# A minibinder on the helices of AmmeMemoRadiSam system protein B

Let's begin with an arginine. It is the only one in our binding site, and its long, positively charged side chain shares a mostly helical surface with aromatic rings, small aliphatic groups and a lysine. That surface belongs to our target, AmmeMemoRadiSam system protein B from Thermococci, and the sequence we have may be just one domain of it.

Here is the target: MVIASTDMMHYGYAYGYMPFRARGDDLLGRIREWDFRVIQKILEFDYKGMFDEIRKMDHTMCGPGGVATAIVFSRLSGAVEAEVLHYTTSFEVSRSTDAIVGYVSIVMRKA

And here is the starting design, a minibinder of 76 residues: SNIRVEVELDDDGELVATIIDEDGRDVELYIVMLWEDDYGDSIYIIRYEDEDGEFEPVAAVHIDADKNVTKIQANN

Predicted structure:
Amino acid sequence: MVIASTDMMHYGYAYGYMPFRARGDDLLGRIREWDFRVIQKILEFDYKGMFDEIRKMDHTMCGPGGVATAIVFSRLSGAVEAEVLHYTTSFEVSRSTDAIVGYVSIVMRKA
Amino acid sequence: SNIRVEVELDDDGELVATIIDEDGRDVELYIVMLWEDDYGDSIYIIRYEDEDGEFEPVAAVHIDADKNVTKIQANN
Repeated sequence: MVIASTDMMHYGYAYGYMPFRARGDDLLGRIREWDFRVIQKILEFDYKGMFDEIRKMDHTMCGPGGVATAIVFSRLSGAVEAEVLHYTTSFEVSRSTDAIVGYVSIVMRKA
Repeated sequence: SNIRVEVELDDDGELVATIIDEDGRDVELYIVMLWEDDYGDSIYIIRYEDEDGEFEPVAAVHIDADKNVTKIQANN
């Protein structure tokens, strides 16, 4: 069993990264959708596609190399399933839209 | 028995793995490149051959275009 946890999008003026704009109610949903374009590749064990998506999106995910090694090592260790354990944003605590960070934890395991 | 390794790049930029476990086992490490893209990202595995002739994974390694190295091994 391998667990990968990382920071995803760093959204807002403070980070110089606003690939879209939305009102507060809709903003968190848009951030989640943006992050899940990358997360979906991870759930497929597709580290090549993960790097391709990050480049296309200019995505601000931290440590993609660490996630890629987790994908590879989990497969070598017999993993066949990947699942999001938790996804959240800094907004859950800060209630600020000036700087929002997405967070994900993903488990990769045998059946 | 778990094999633990440390990794680094040598002066020529090649990946080097060193066994660091206390068991002092006399095993040979095999470093295999699984993938390299046109943007400078590469993935390697490090493994050894066990007593039954099966290759056992020790670690996975990523190297980026700037030569930053990330490793995951069994005790993580």

Every structure and binding outcome here is a computer prediction, and none has been measured at the bench.

The binder meets the target with a set of strands. Its Asp37 and Asp41 form salt bridges with that arginine, the target's Arg55, and its Tyr39 rests against the same side chain. The binder's Trp35 lies on the target's Tyr47, Lys48 and Phe51. Further along, the binder's Ile43, Ile45, Pro57, Ala60, His62 and Ile72 cover the target helix running from Gly65 through Leu76.

Mutations are always in the binder, and each design is built on the best one so far, which I'll call the baseline.

## Strand 6 and the loop beyond it

With K67G in place, the binder is predicted to roughly match the baseline. Position 67 is on strand 6, and neither lysine nor glycine makes steady contact with the target there. Elsewhere, the binder's Ala60 loses touch with the target's Thr69, at no apparent cost. We keep the starting design.

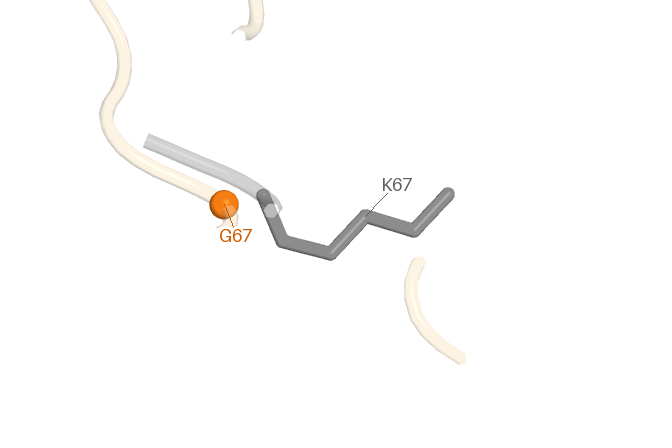
K67G, with no target residue near enough to draw; the close-ups show old side chains in gray, new ones in orange and target residues in blue. Each close-up shows one of several predicted models, with close polar atoms joined by dashes; the discussion ignores those that don't recur across predictions.

If we make the mutation A74N, the binder is expected to hold the target more strongly. In the loop after strand 6, alanine only grazes the target's Phe73, whereas asparagine settles against it. The longer side chain probably helps by reaching the ring with a flat, uncharged amide. This becomes our baseline.

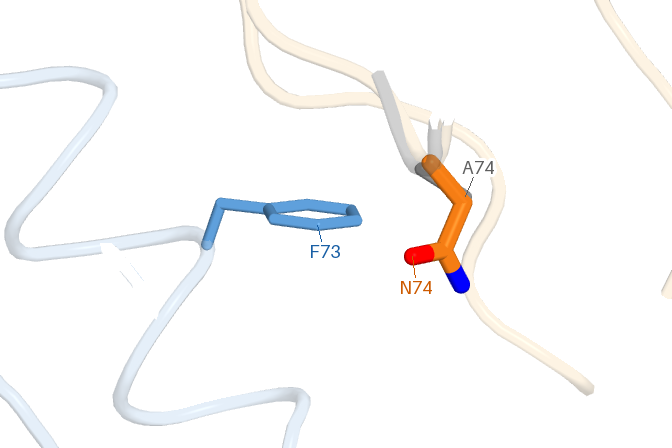
A74N beside the target's Phe73.

## Around Arg55 and Phe73

In the D37Y/Y39A/Q73N design, the modelled bond with the target is far weaker than in the baseline. On strand 3, Tyr37 leans on the target's Arg55 but cannot replace the aspartate's salt bridge. In the adjoining loop, Ala39 gives up the tyrosine's contact with that arginine. The binder's loop residue 73 skims the target's Phe73 either way. I suspect the losses around Arg55, though we cannot separate the three mutations.

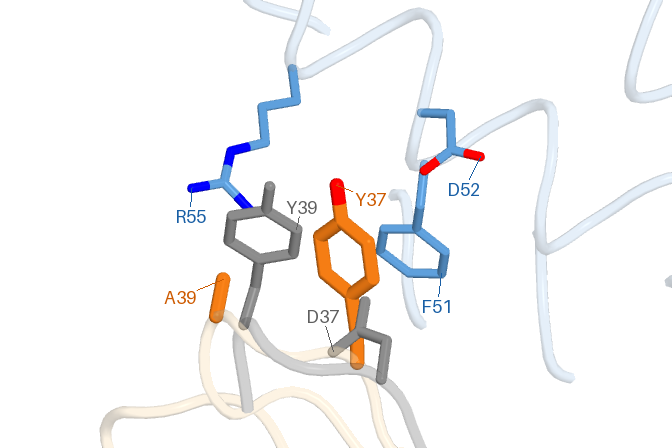
D37Y and Y39A with the target's Phe51, Asp52 and Arg55.

Predicted affinity after N74D turns out much lower. Aspartate has nearly the shape of asparagine and still lies against the target's Phe73, so the contacts alone don't explain it. Charge is the likely difference: a carboxylate is costly to shield from water, and an aromatic face offers it little in return. Asn74 stays.

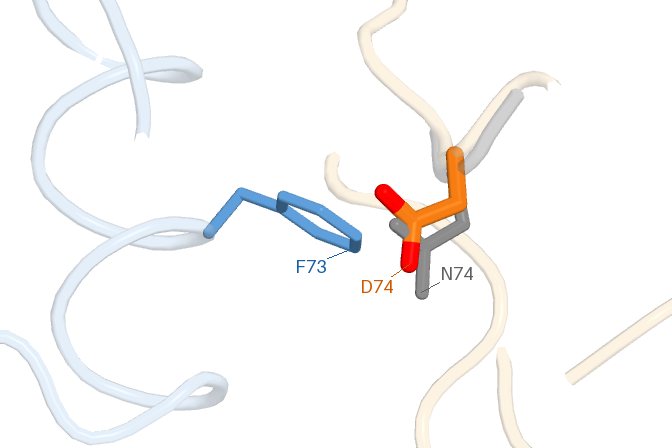
N74D next to the target's Phe73.

Here's what D41V does: it sharply lowers the computed affinity. Asp41, on strand 4, sits against the target's Phe51 and pairs with Arg55. Valine hardly reaches either one and has no charge to offer. Even beside an aromatic ring, then, a greasy side chain can be a poor trade, presumably because this position serves the arginine.

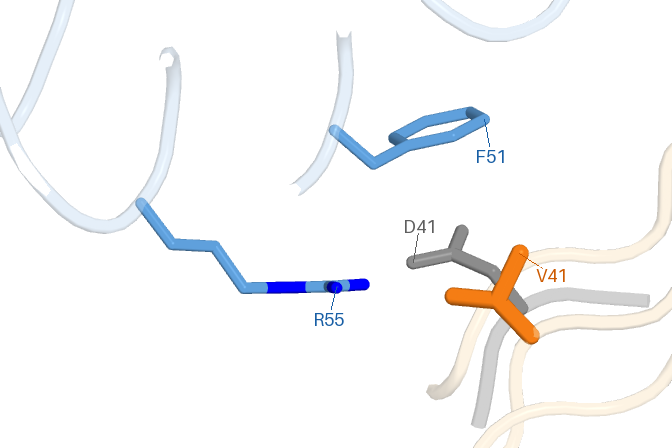
D41V with the target's Phe51 and Arg55.

Next we examine E56Q/V58A/T70S, and the prediction is a gain over the baseline. On strand 5, residue 56 has no steady target contact before or after, and residue 58 still just brushes the target's Phe73. On strand 6, residue 70 stays at the fringe of the target's Gly65, Gly66 and Thr69. Removing a negative charge and trimming two side chains may ease the fit, but the contacts show no cause, and no single mutation can take the credit. We carry all three forward.

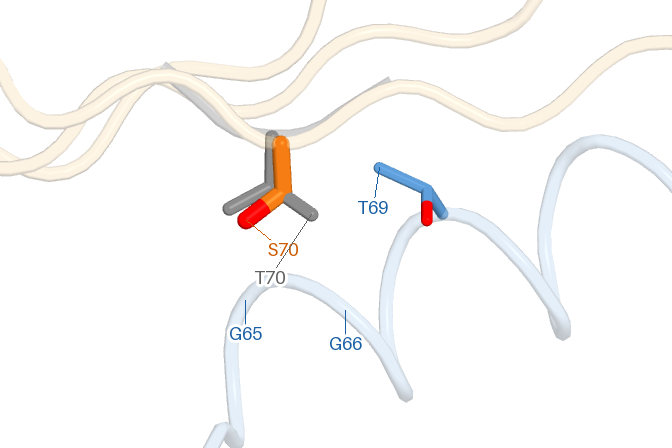
T70S near the target's Gly65, Gly66 and Thr69.

## Strands 3 and 4

With I43E in place, the binder appears in the model to fall far short of the baseline. Ile43, on strand 4, nestles against the target's Tyr47 and Val72. With glutamate there, the model cannot place the binder reliably, so we have no new contacts to read. Burying a charge among those hydrophobic groups is a plausible cause.

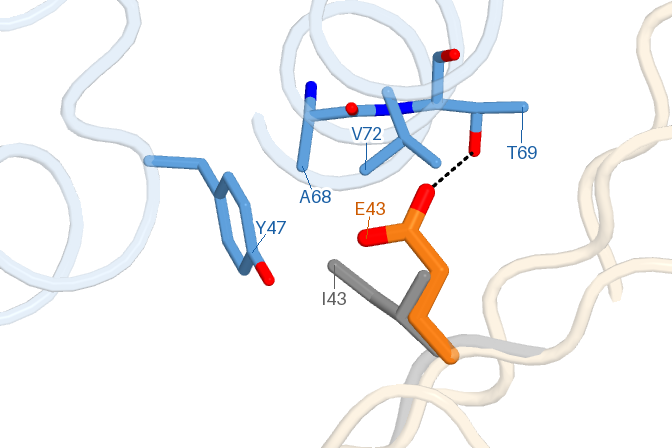
I43E with the target's Tyr47, Ala68, Thr69 and Val72.

Make the mutation I43A instead, and the binder is predicted to bind far less strongly than the baseline. Alanine leaves the target's Tyr47 and Val72 for Thr69, and the whole binder shifts. Its His62 picks up the target's Gly66 and Thr69, but Trp35 comes off Lys48, and both Asp37 and Tyr39 let go of Arg55. Taken with the glutamate, this suggests that position 43 needs hydrophobic bulk to hold the binder in register.

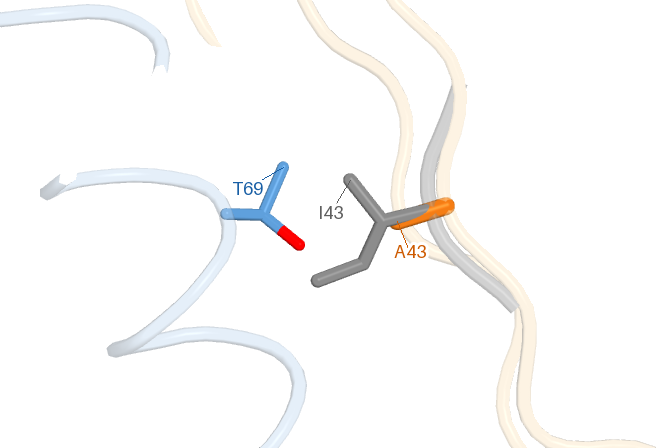
I43A and the target's Thr69, with the old binder laid onto the new pose.

In the D37R design, the computed bond is much weaker than in the baseline. The new arginine on strand 3 lies against the target's Phe51, and the salt bridge to Arg55 is gone. The binder's Asp41 loses its bridge to Arg55 as well. We have put a positive charge next to a positive charge, and that probably disrupts the whole arrangement. Like the earlier design carrying Tyr37, this argues for an acid here.

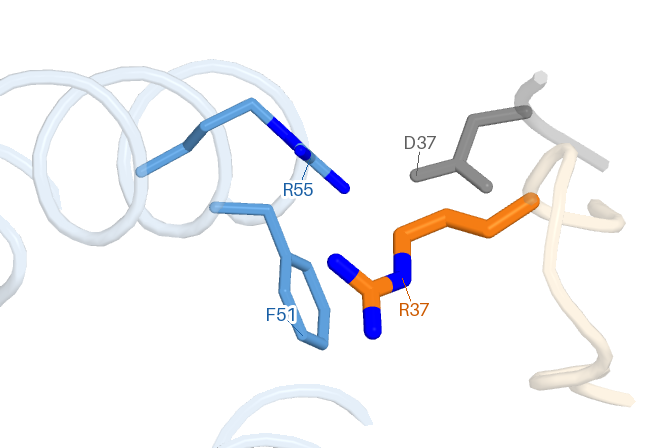
D37R with the target's Phe51 and Arg55.

Following I45Y, the expected affinity comes out far lower. Both isoleucine and tyrosine rest on the target's Leu76 from strand 4, so no lost contact accounts for the drop. Perhaps a rigid ring with a polar tip fits this spot less well than a compact aliphatic group. We stay with Ile45.

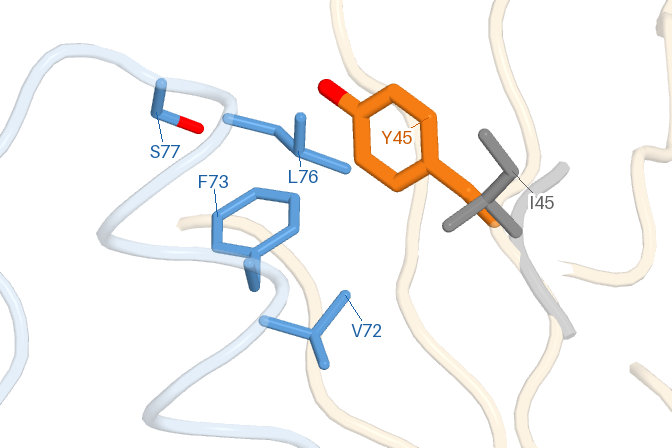
I45Y among the target's Val72, Phe73, Leu76 and Ser77.

## Strands 5 and 6 along the helix

What does I72Q do to this binder? It raises the predicted affinity. From strand 6, glutamine touches the target's Thr69, Ala70 and Phe73, just as isoleucine does, so the partners themselves give no explanation. One possibility is that its flexible stem preserves the packing while its amide suits a partly exposed position. Gln72 joins the baseline.

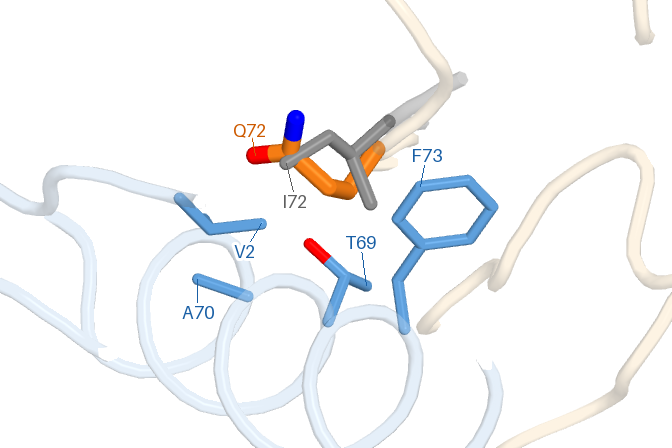
I72Q with the target's Val2, Thr69, Ala70 and Phe73.

When we test A59L, the modelled result is a loss relative to the baseline. This strand 5 residue has only glancing contact with the target's Phe73, whether it is alanine or leucine. The extra bulk buys no new packing and may crowd the binder's own structure, although that is a guess. Ala59 remains.

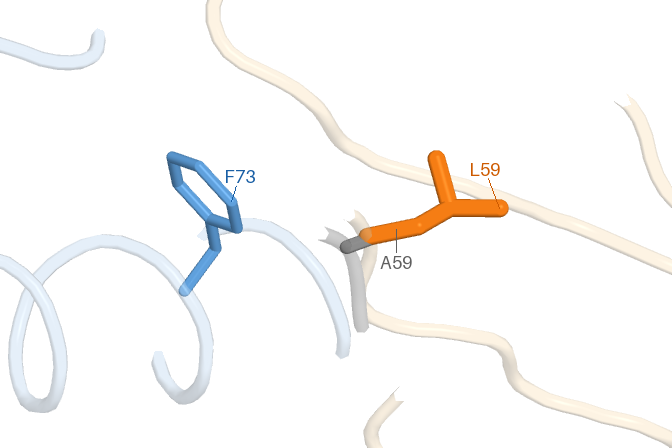
A59L near the target's Phe73.

With K71H in place, the binder looks about level with the baseline in the prediction. Lysine and histidine alike only skirt the target's Thr69 from strand 6. The binder's His62, which by now also touches the target's Phe51, loses that contact without an evident penalty. Position 71 seems to accept either residue, and the baseline keeps its lysine.

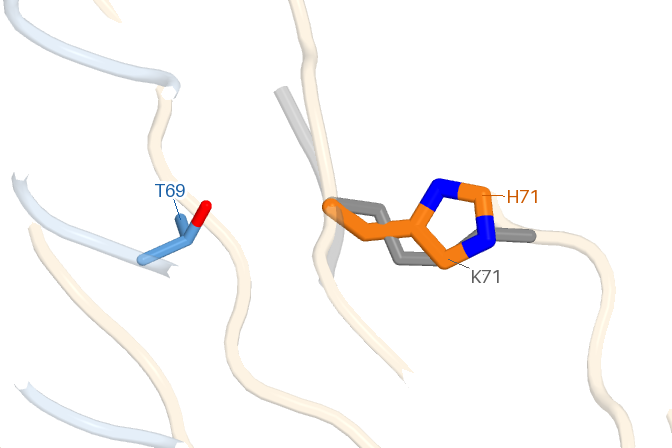
K71H near the target's Thr69.

If we introduce H62L, the binder is expected to grip the target far less strongly. His62, on strand 5, spans the target's Phe51 and Gly65. Leucine keeps only Gly65, and the binder's Asp41 also slips off Phe51. We have just seen the histidine leave Phe51 harmlessly, so that loss alone is an unlikely explanation. The flat, polar ring may matter in itself, perhaps by supporting Asp41.

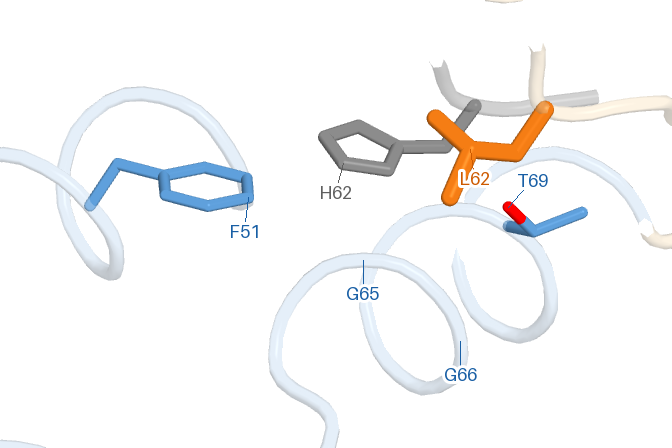
H62L with the target's Phe51, Gly65, Gly66 and Thr69.

## Across the sheet

In the L34V/D41Y/S70N design, the predicted bond is far weaker than in the baseline. Before the change, Leu34 on strand 3 contacts the target's Val72, Asp41 engages Phe51 and Arg55, and Ser70 lightly touches Gly65, Gly66 and Thr69. Afterward, no dependable binding arrangement emerges. Losing Asp41 is a reasonable suspect, given the valine result there, but the other mutations may contribute.

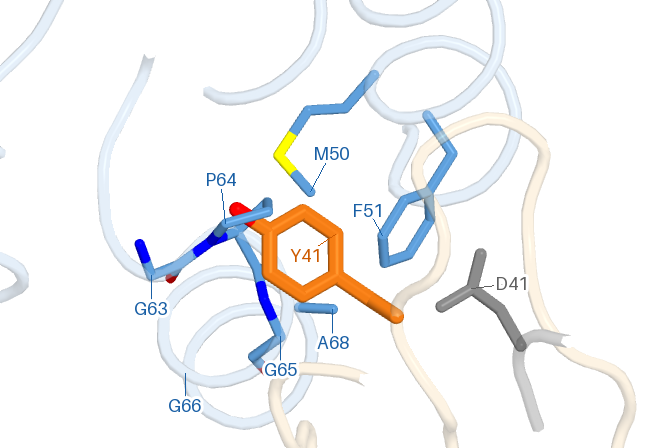
D41Y laid onto the earlier design's pose, near target residues including Met50, Phe51, Gly65 and Ala68.

Computed affinity after A58F turns out much lower. You might imagine the new ring on strand 5 stacking on the target's Phe73, but it makes only the faint contact that alanine does. The contacts leave the drop unexplained. Since valine and alanine both appear in our baselines, I infer that this position has little use for a large side chain.

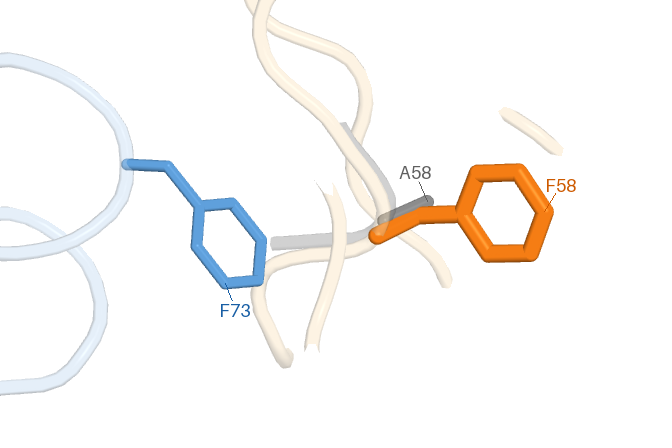
A58F near the target's Phe73.

Here's the effect of W35Y/I43D/A58I: it greatly lowers the modelled affinity. This design shrinks the strand 3 tryptophan that covers the target's Tyr47, Lys48 and Phe51, puts an acid where Ile43 meets Tyr47 and Val72, and enlarges residue 58 near Phe73. The binder's placement becomes too uncertain to interpret. The acid echoes I43E and might be enough by itself, so we learn little about Trp35 alone.

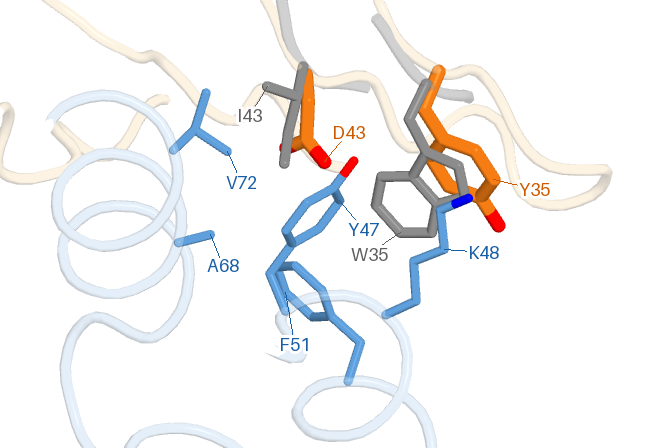
W35Y and I43D laid onto the earlier design's pose, with the target's Tyr47, Lys48, Phe51, Ala68 and Val72.

We examine L34I/Y39W/P57G, and the prediction is a large loss against the baseline. Ile34 keeps the contact with the target's Val72, and Trp39 keeps the one with Arg55. On strand 5, however, Pro57 rests on the target's Phe73 and Leu76, and glycine holds neither. Elsewhere, the binder's Ile45 gains the target's Val72, while Gln72 loses Ala70. Removing the proline's packing and stiffness could explain the result, but that mutation is never tested alone.

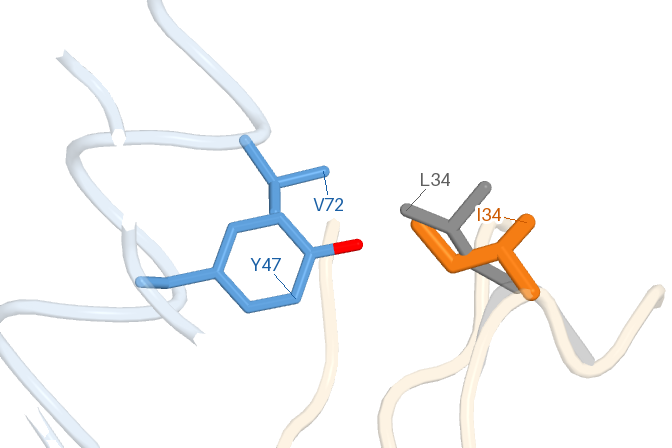
L34I with the target's Tyr47 and Val72.

## What this surface asks of a binder

The best design overall is the baseline established by I72Q, carrying E56Q/V58A/T70S/I72Q/A74N. It is predicted to bind far better than the starting design, and its interface is modelled with confidence.

Here is its sequence: SNIRVEVELDDDGELVATIIDEDGRDVELYIVMLWEDDYGDSIYIIRYEDEDGEFQPAAAVHIDADKNVSKQQNNN

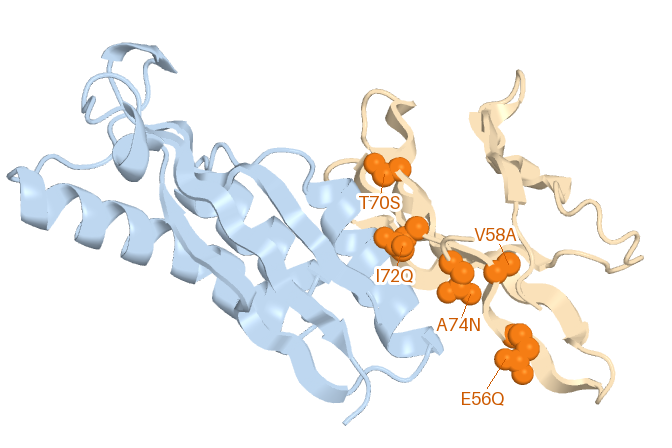
The whole final complex, with the target in pale blue, the binder in pale orange and the side chains that differ from the start as orange spheres.

So what do the predictions favor? At the target's Arg55, they favor acids at binder positions 37 and 41, with Tyr39 alongside. Against the target's Tyr47, Val72 and Leu76, they favor substantial aliphatic side chains, namely Ile43 and Ile45. They also prefer histidine to leaning on leucine at position 62, near the target's Phe51 and Gly65. Around the target's Phe73, they favor neutral amides, Gln72 and Asn74, and small residues at binder positions 58 and 59. The binder's Leu34, Trp35, Pro57 and Ala60 complete the packing, though none is tested individually.

The predictions warn against giving up the acids that face Arg55, placing negative charge at position 43 or 74, hollowing out position 43, and adding large rings at 45 or 58. They favor a binder that pairs charge with the arginine, fills the hydrophobic patch snugly and meets Phe73 with uncharged side chains.